Varying a minibinder against Staphylococcus Rot

The surface that this binder covered on Rot, the repressor of toxins from Staphylococcus, ran across several strands and the loops and helices beside them. It offered aromatic and methionine side chains, some exposed backbone, and a border rich in glutamate and aspartate. All the structures and outcomes described here came from computation, and none was measured.

The target sequence: MTDGKADNKNGIKALYSLQTEIETVFDAIAEKFELTKDELLILLTLWEKGAMTLKEMDKFVQIKSYKRSRTYNHLVSKKWIFKERPTNDERTVMIYYNEDMLDKKRDLFAMIASEIKHHQTKMDQQYSQIMKLGLGN

The starting design, an 88-residue helical minibinder: SVTGDEGYTEEETRRAVDELYRALAAEYEPTPLSRKARTIYHLARRQSGFSPAFIRRVLAAFRAGDEREIRRLEDLALEFVEERRRAQ

Co-folded model of the target and the binder:
Amino acid sequence: MTDGKADNKNGIKALYSLQTEIETVFDAIAEKFELTKDELLILLTLWEKGAMTLKEMDKFVQIKSYKRSRTYNHLVSKKWIFKERPTNDERTVMIYYNEDMLDKKRDLFAMIASEIKHHQTKMDQQYSQIMKLGLGN
Amino acid sequence: SVTGDEGYTEEETRRAVDELYRALAAEYEPTPLSRKARTIYHLARRQSGFSPAFIRRVLAAFRAGDEREIRRLEDLALEFVEERRRAQ
């Protein structure tokens, strides 16, 4: 028999287990493509939504201010994106994905699908456990 | 099609791309529609082989606010670039 405090601890532990499994997916991608989670999310957003300003990207990917510049500069240096100031607006920086990297994009998406599939059963079990605990059963 | 079936010069494509840029640059704040049109503009200025007719279709779709057509044209542009890369 467990008290309510133990049930709450088990619920948090179940959530932590799922978070850890999800982070394992991100860590595998980061290791192979040398991309942080923030960098991956920026690329996914550009590929989904199209070219945008740095200010617009802040709406989709929240990056702590102390590493924001480094994050974009790293993507430029690794040739994933271009940054450009439009001639008609000195204060605006547009970002575009680099189409020369579309083969690597294809490889990245294949790896994402593979990693999700590899972890699918365990994540399903973790999710089911969380819902069981969250519903008070 | 992206390449079109009619003869054209690179100068004709450049003029169409410049017209598209001017329409996009007239915006003060990008929109979901304009983000995709800007992506096509970026591809067309970096890659050869885009026909002026294709670029004018992008411009017409942008001016009409036709999000469905812009998405379709973006897909065609990307497929064209990917097919050329595979052929190399």

In the starting model, the binder's second helix lay across this surface, with Arg35 near Rot's Glu56 and Arg46 near Rot's Glu99 and Asp100. The fourth helix added contacts alongside it. Each candidate was made from the working design, meaning the best one up to that point.

1. The first candidate had isoleucine in place of His42, a second-helix residue that rested against Rot's Phe82 and Tyr96 and hydrogen-bonded to the backbone of Rot's Tyr97. It scored far below the starting design, and no reliable bound arrangement emerged. Isoleucine has neither a flat ring nor a side-chain hydrogen-bonding group, and the site may have needed both.

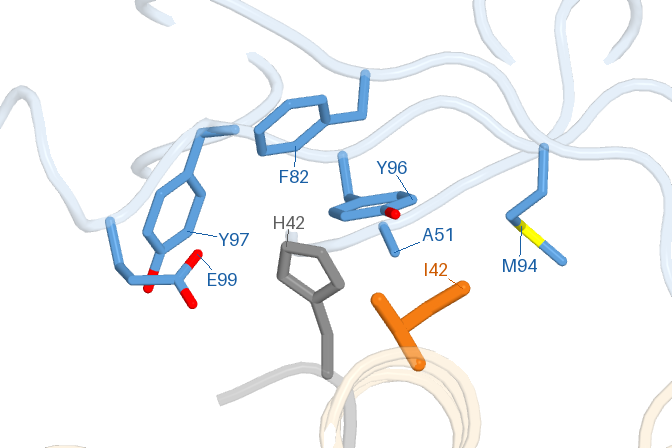
Isoleucine (orange) in place of His42 (gray), with Rot residues in blue, including Phe82, Tyr96 and Tyr97. Only one of the repeated predictions is pictured each time, with dashes for its possible hydrogen bonds; the text follows the consensus of the predictions, so the two can differ.

2. On the fourth helix, glutamate went in place of Arg85, which formed salt bridges with Rot's Asp100 and Asp103 and a hydrogen bond to the Asp100 backbone. The result was far inferior by the score. The binder could not be placed with confidence, plausibly because a negative charge now faced two acidic side chains.

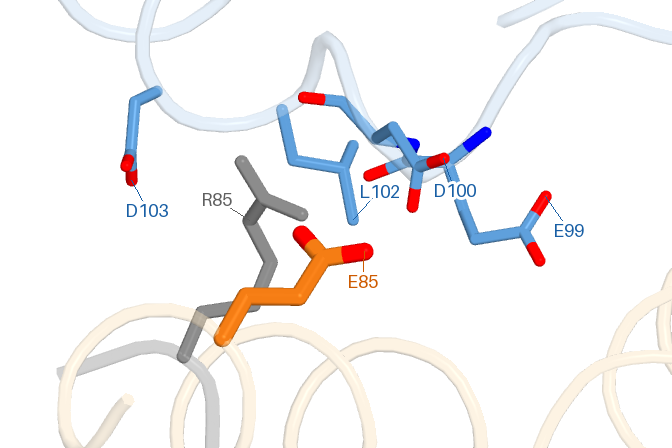
Glutamate in place of Arg85, laid onto the earlier design's pose near Rot's Asp100 and Asp103.

3. Next came methionine in place of Arg38, a second-helix residue that only grazed Rot's Ala51, Met94 and Tyr96. This candidate scored far below the working design, and its position on Rot was uncertain. Such faint original contacts did not explain so large a drop.

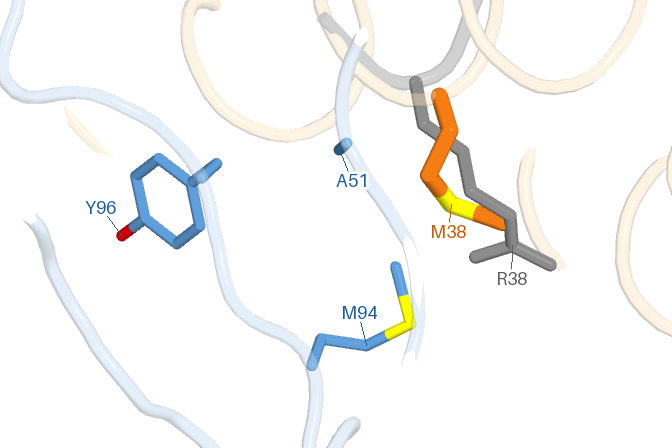
Methionine in place of Arg38, beside Rot's Ala51, Met94 and Tyr96.

4. Two substitutions came together: histidine in place of Gln47, a loop residue hydrogen-bonded to Rot's Glu99, and lysine in place of Arg85, the partner of Rot's Asp100 and Asp103. The pair scored about level with the working design and was not kept. Histidine still bonded to Glu99, while lysine held the backbone bond to Asp100 without the salt bridges. Elsewhere, binder Arg38 gained contact with Rot's Met94, and binder Ala25 and Val81 each lost a contact. The salt bridges at position 85 seemed dispensable, at least in this pairing, where the charge stayed positive.

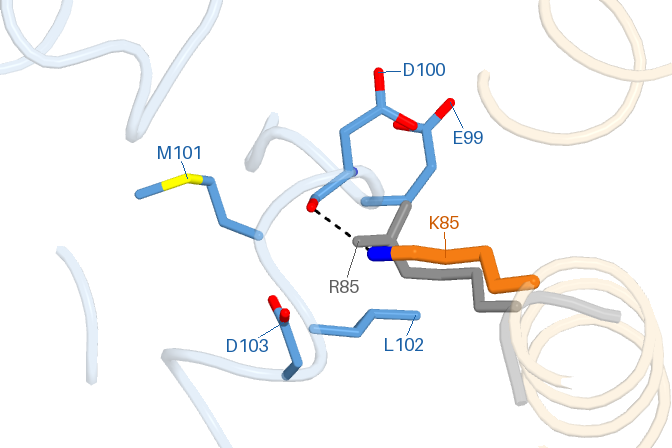
Lysine in place of Arg85, with the stretch of Rot from Glu99 to Asp103.

5. This candidate carried serine in place of Tyr28, a loop residue with no steady target contact, and serine in place of Thr39, which hydrogen-bonded from the second helix to the backbone of Rot's Ala51 and touched Rot's Tyr97. It was superior by the score and became the working design. Ser39 kept both interactions, so threonine's methyl group appeared unnecessary, and Ser28 still made no lasting contact. The contacts did not explain the gain, and neither substitution could be credited alone.

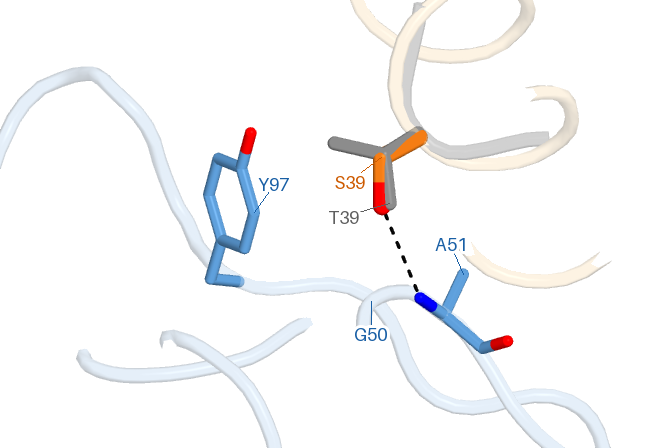
Serine in place of Thr39, next to Rot's Gly50, Ala51 and Tyr97.

6. Tyrosine was tried in place of Arg46, which reached from the second helix to lie against Rot's Phe82 and form salt bridges with Glu99 and Asp100. The candidate scored far below the working design and gave no dependable model of the complex. A neutral ring probably could not replace a long, positive side chain beside that acidic loop.

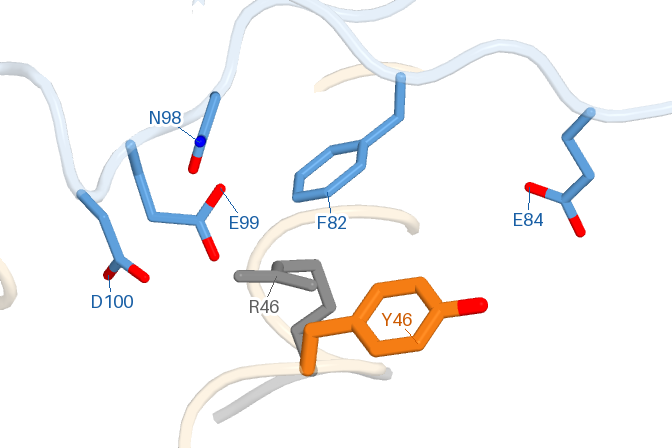
Tyrosine in place of Arg46, near Rot's Phe82, Glu99 and Asp100.

7. Isoleucine in place of the same salt-bridging Arg46 was combined with asparagine in place of Ala25, a first-helix residue that just brushed Rot's Asn88. By the score, this was far inferior, and the binder's placement was unresolved. Losing the arginine again was the likelier cause, although the asparagine could have contributed.

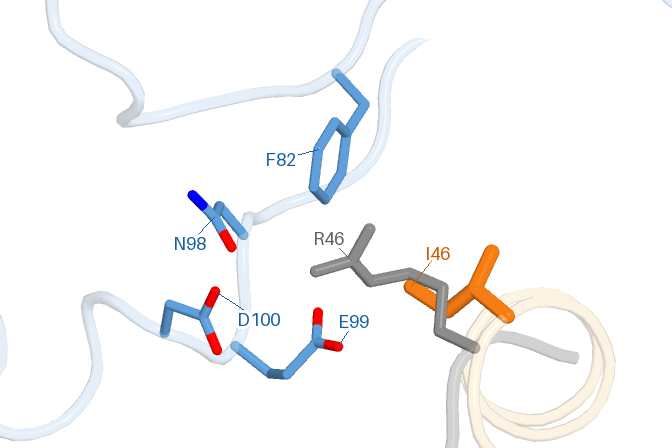
Isoleucine in place of Arg46, with Rot's Phe82, Asn98, Glu99 and Asp100.

8. Tyrosine went in place of Arg38, which had only glancing contact with Rot's Ala51, Met94 and Tyr96. This candidate scored above the working design and replaced it. Tyr38 settled against Rot's Met94. Aromatic rings often pair well with methionine, and a broad, rigid ring may have supplied a surface that neither arginine nor the methionine tried earlier could offer.

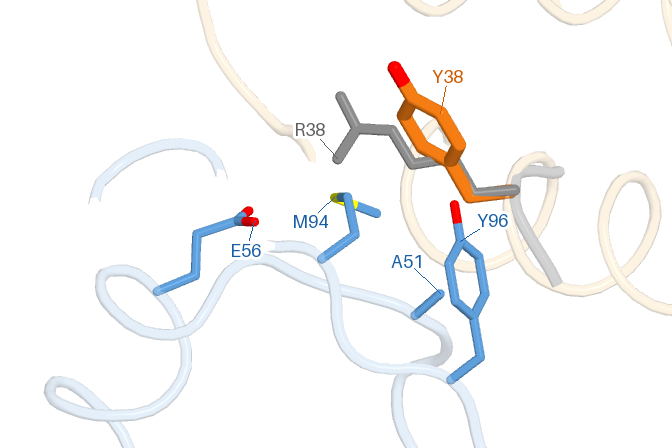
Tyrosine in place of Arg38, among Rot's Ala51, Glu56, Met94 and Tyr96.

9. The next candidate had arginine in place of Pro30, a loop residue touching Rot's Glu56, and arginine in place of Val81, a fourth-helix residue touching Rot's Glu99. It scored far below the working design, with no trustworthy bound structure. Although both arginines were introduced near acidic partners, their bulk or the loss of proline's rigidity may have outweighed any attraction. The two effects could not be separated.

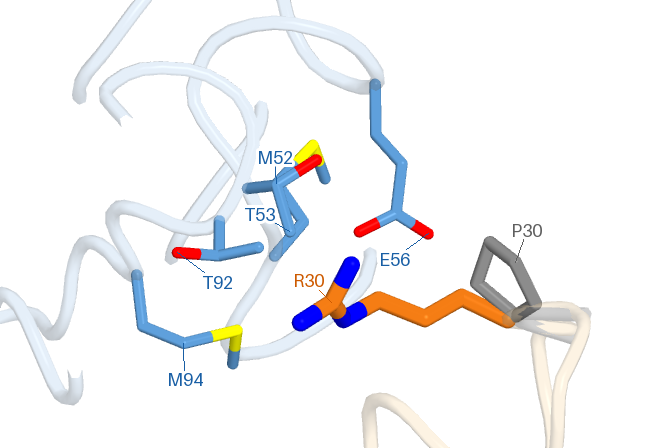
Arginine in place of Pro30, laid onto the earlier design's pose near Rot's Met52, Thr53 and Glu56.

10. Isoleucine was put in place of Leu43, which sat on the second helix against Rot's Glu99. The substitution proved superior by the score and was carried forward. Ile43 touched Rot's Tyr97 as well as Glu99. Nearby, binder His42 gained a hydrogen bond to Rot's Glu84, binder Arg46 gained one to Rot's Asn98, and binder Gln47 leaned onto Glu99, although binder Glu82 lost contact with Rot's Leu102. Branching closer to the backbone may have let this part of the helix seat more snugly.

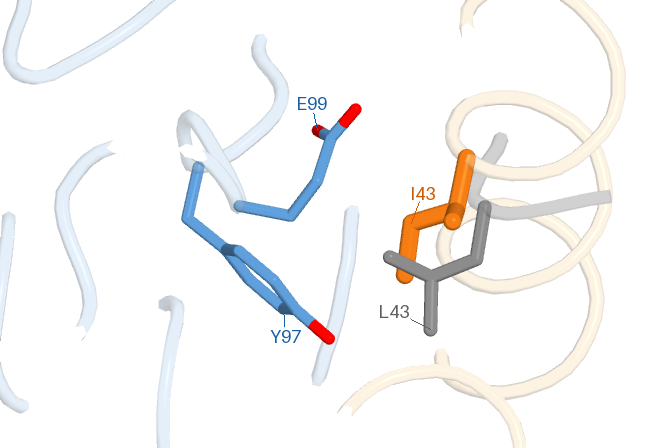
Isoleucine in place of Leu43, beside Rot's Tyr97 and Glu99.

11. On the fourth helix, valine went in place of Glu82, which formed a salt bridge with Rot's Arg106 but also lay near the like charge of Rot's Asp103. The score was essentially unchanged, and the working design stayed. Val82 met Rot's Leu102, while binder Tyr21 gained a hydrogen bond to Rot's Asn88 and binder Arg35 lost contact with Rot's Lys49. Shedding a repulsion and adding a nonpolar contact may have offset the lost salt bridge.

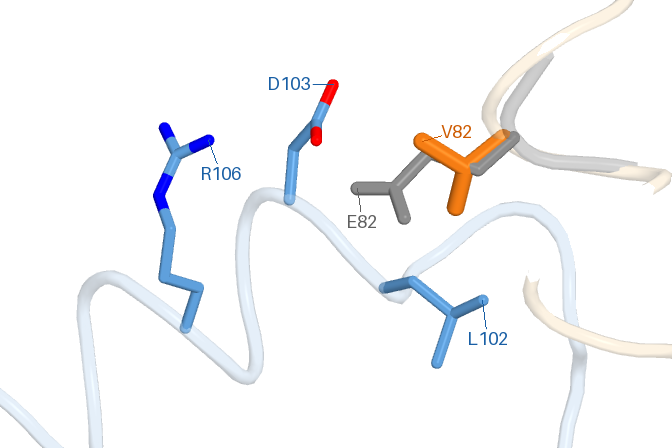
Valine in place of Glu82, near Rot's Leu102, Asp103 and Arg106.

12. Lysine was tried in place of Gln47, which by now hydrogen-bonded to both Glu99 and Asp100 of Rot. It scored on a par with the working design and was not adopted. Lys47 formed salt bridges with the same two residues. Charged groups must give up favorable contact with water to pair, which may be why the exchange brought no clear benefit.

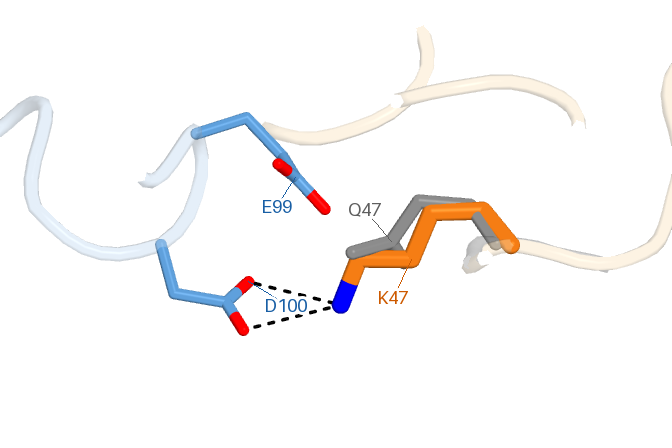
Lysine in place of Gln47, with Rot's Glu99 and Asp100.

13. This candidate had only lysine in place of Val81, the fourth-helix residue resting on Rot's Glu99. It was far inferior by the score. Lys81 found no steady partner, binder Arg46 lost its hydrogen bond to Rot's Asn98, and binder Gln47 lost its hold on Glu99. A long, charged side chain apparently disturbed a fit that compact valine allowed, which could also apply to the arginine tried here earlier.

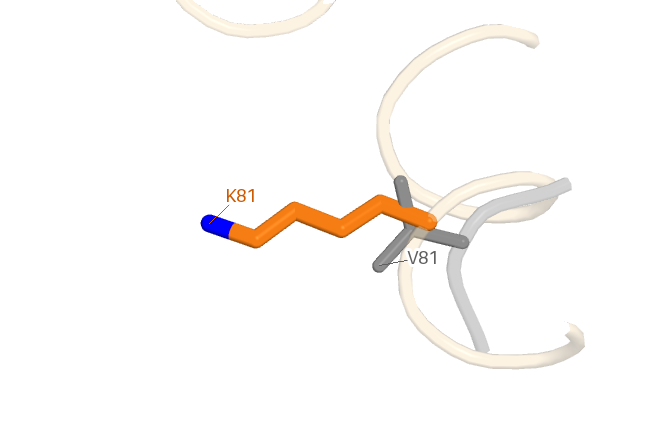
Lysine in place of Val81, with the old binder laid onto the new pose and no Rot residue near enough to draw.

14. Serine went in place of Gln47, shortening the side chain that bonded to Rot's Glu99 and Asp100. The candidate scored neither clearly above nor below the working design, so glutamine remained. Ser47 scarcely reached Glu99, suggesting that the hydrogen bonds from this position added little to predicted binding.

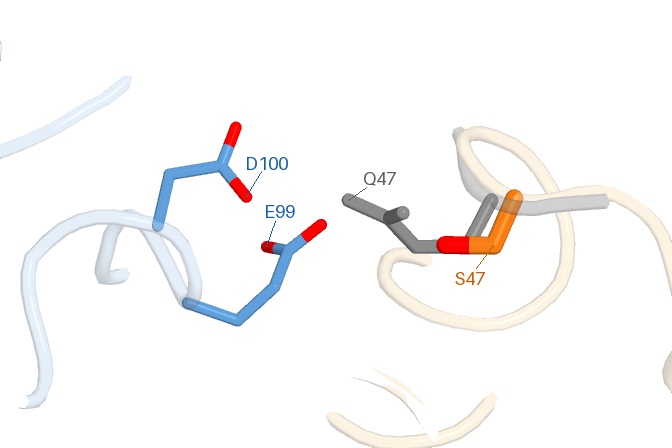
Serine in place of Gln47, near Rot's Glu99 and Asp100.

15. Near the end of the fourth helix, arginine was put in place of Ala87, which had no regular contact with Rot. The score hardly moved, and the substitution was left behind. Arg87 likewise made no steady contact and probably lay outside the interface, though binder Glu82 regained its contact with Rot's Leu102.

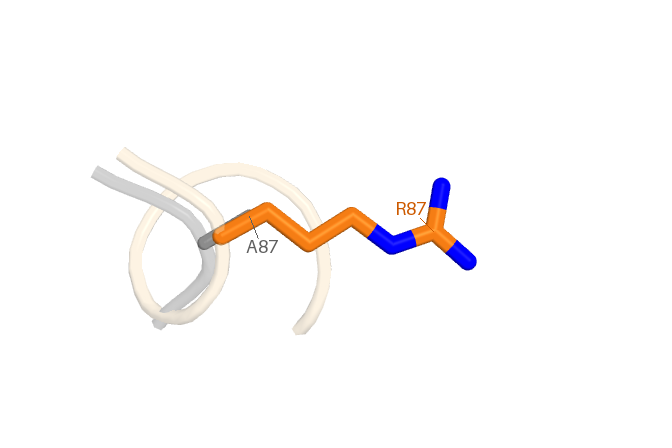
Arginine in place of Ala87, with no Rot residue close enough to show.

16. Tryptophan was tried in place of Ile43, which nestled against Rot's Tyr97 and Glu99. This candidate scored far below the working design. Trp43 touched the same two residues, but binder Ser39 lost contact with Tyr97, and binder His42 and Arg46 lost their hydrogen bonds to Rot's Glu84 and Asn98. The large ring probably propped its neighbors away from the surface.

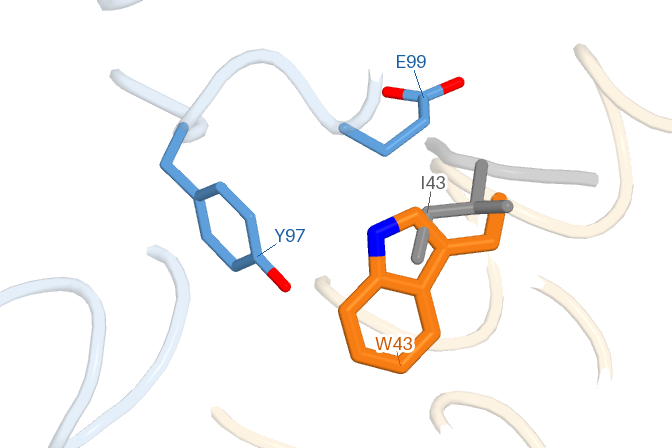
Tryptophan in place of Ile43, beside Rot's Tyr97 and Glu99.

17. Two second-helix rings changed together: phenylalanine in place of Tyr38, which lay on Rot's Met94, and tryptophan in place of Tyr41, which skimmed Rot's Tyr96. The pair scored about the same as the working design and was not retained. Phe38 kept the Met94 contact, hinting that the ring mattered more than the hydroxyl. Trp41 made fuller contact with Tyr96, with no net gain for the pair.

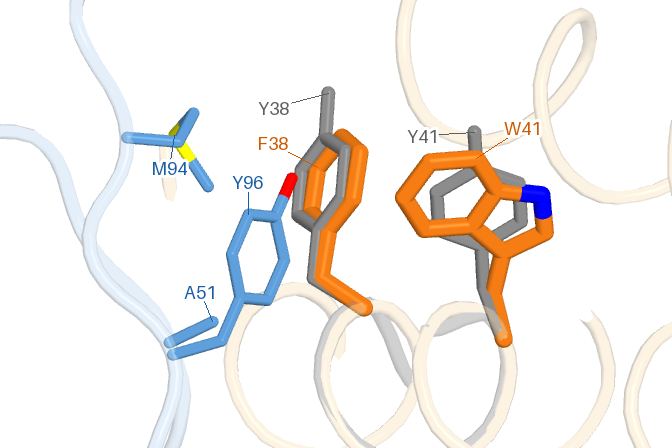
Phenylalanine in place of Tyr38 and tryptophan in place of Tyr41, with Rot's Ala51, Met94 and Tyr96.

The best design overall was candidate 10, with serine in place of Tyr28, tyrosine in place of Arg38, serine in place of Thr39 and isoleucine in place of Leu43. It scored far above the start, and its interface was predicted with confidence.

Its sequence: SVTGDEGYTEEETRRAVDELYRALAAESEPTPLSRKAYSIYHIARRQSGFSPAFIRRVLAAFRAGDEREIRRLEDLALEFVEERRRAQ

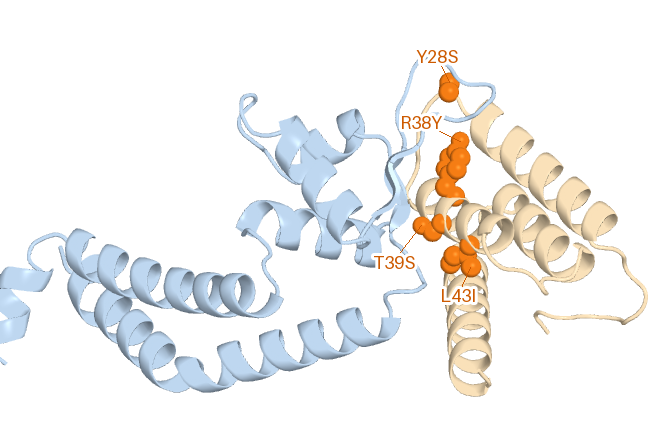
The whole final complex, with Rot in pale blue, the binder in pale orange and the side chains that differ from the start as orange spheres.

The predictions favored an interface carried by the binder's second helix. That meant an aromatic ring at position 38 against Rot's Met94, a small hydroxyl side chain at 39 for the backbone of Rot's Ala51, and histidine at 42 among Rot's Phe82, Glu84 and Tyr96. It also meant compact, branched isoleucine at 43 against Rot's Tyr97 and Glu99, and arginine at 46 for Rot's Glu99 and Asp100. Binder Arg35 and Arg45 formed modelled salt bridges with Rot's Glu56 and Glu84, but were never varied. On the fourth helix, the predictions favored small, nonpolar valine at 81 and a positive side chain at 85, while binder positions 47, 82 and 87 tolerated the changes tried.

They disfavored replacing the binder's His42 with isoleucine, removing its Arg46, or giving it methionine at 38, a bulky ring at 43, a long positive side chain at 81 or an acid at 85. Acidic as this surface was, added positive charge never improved predicted binding. The predictions instead favored keeping the key charged partners and refining the fit between them.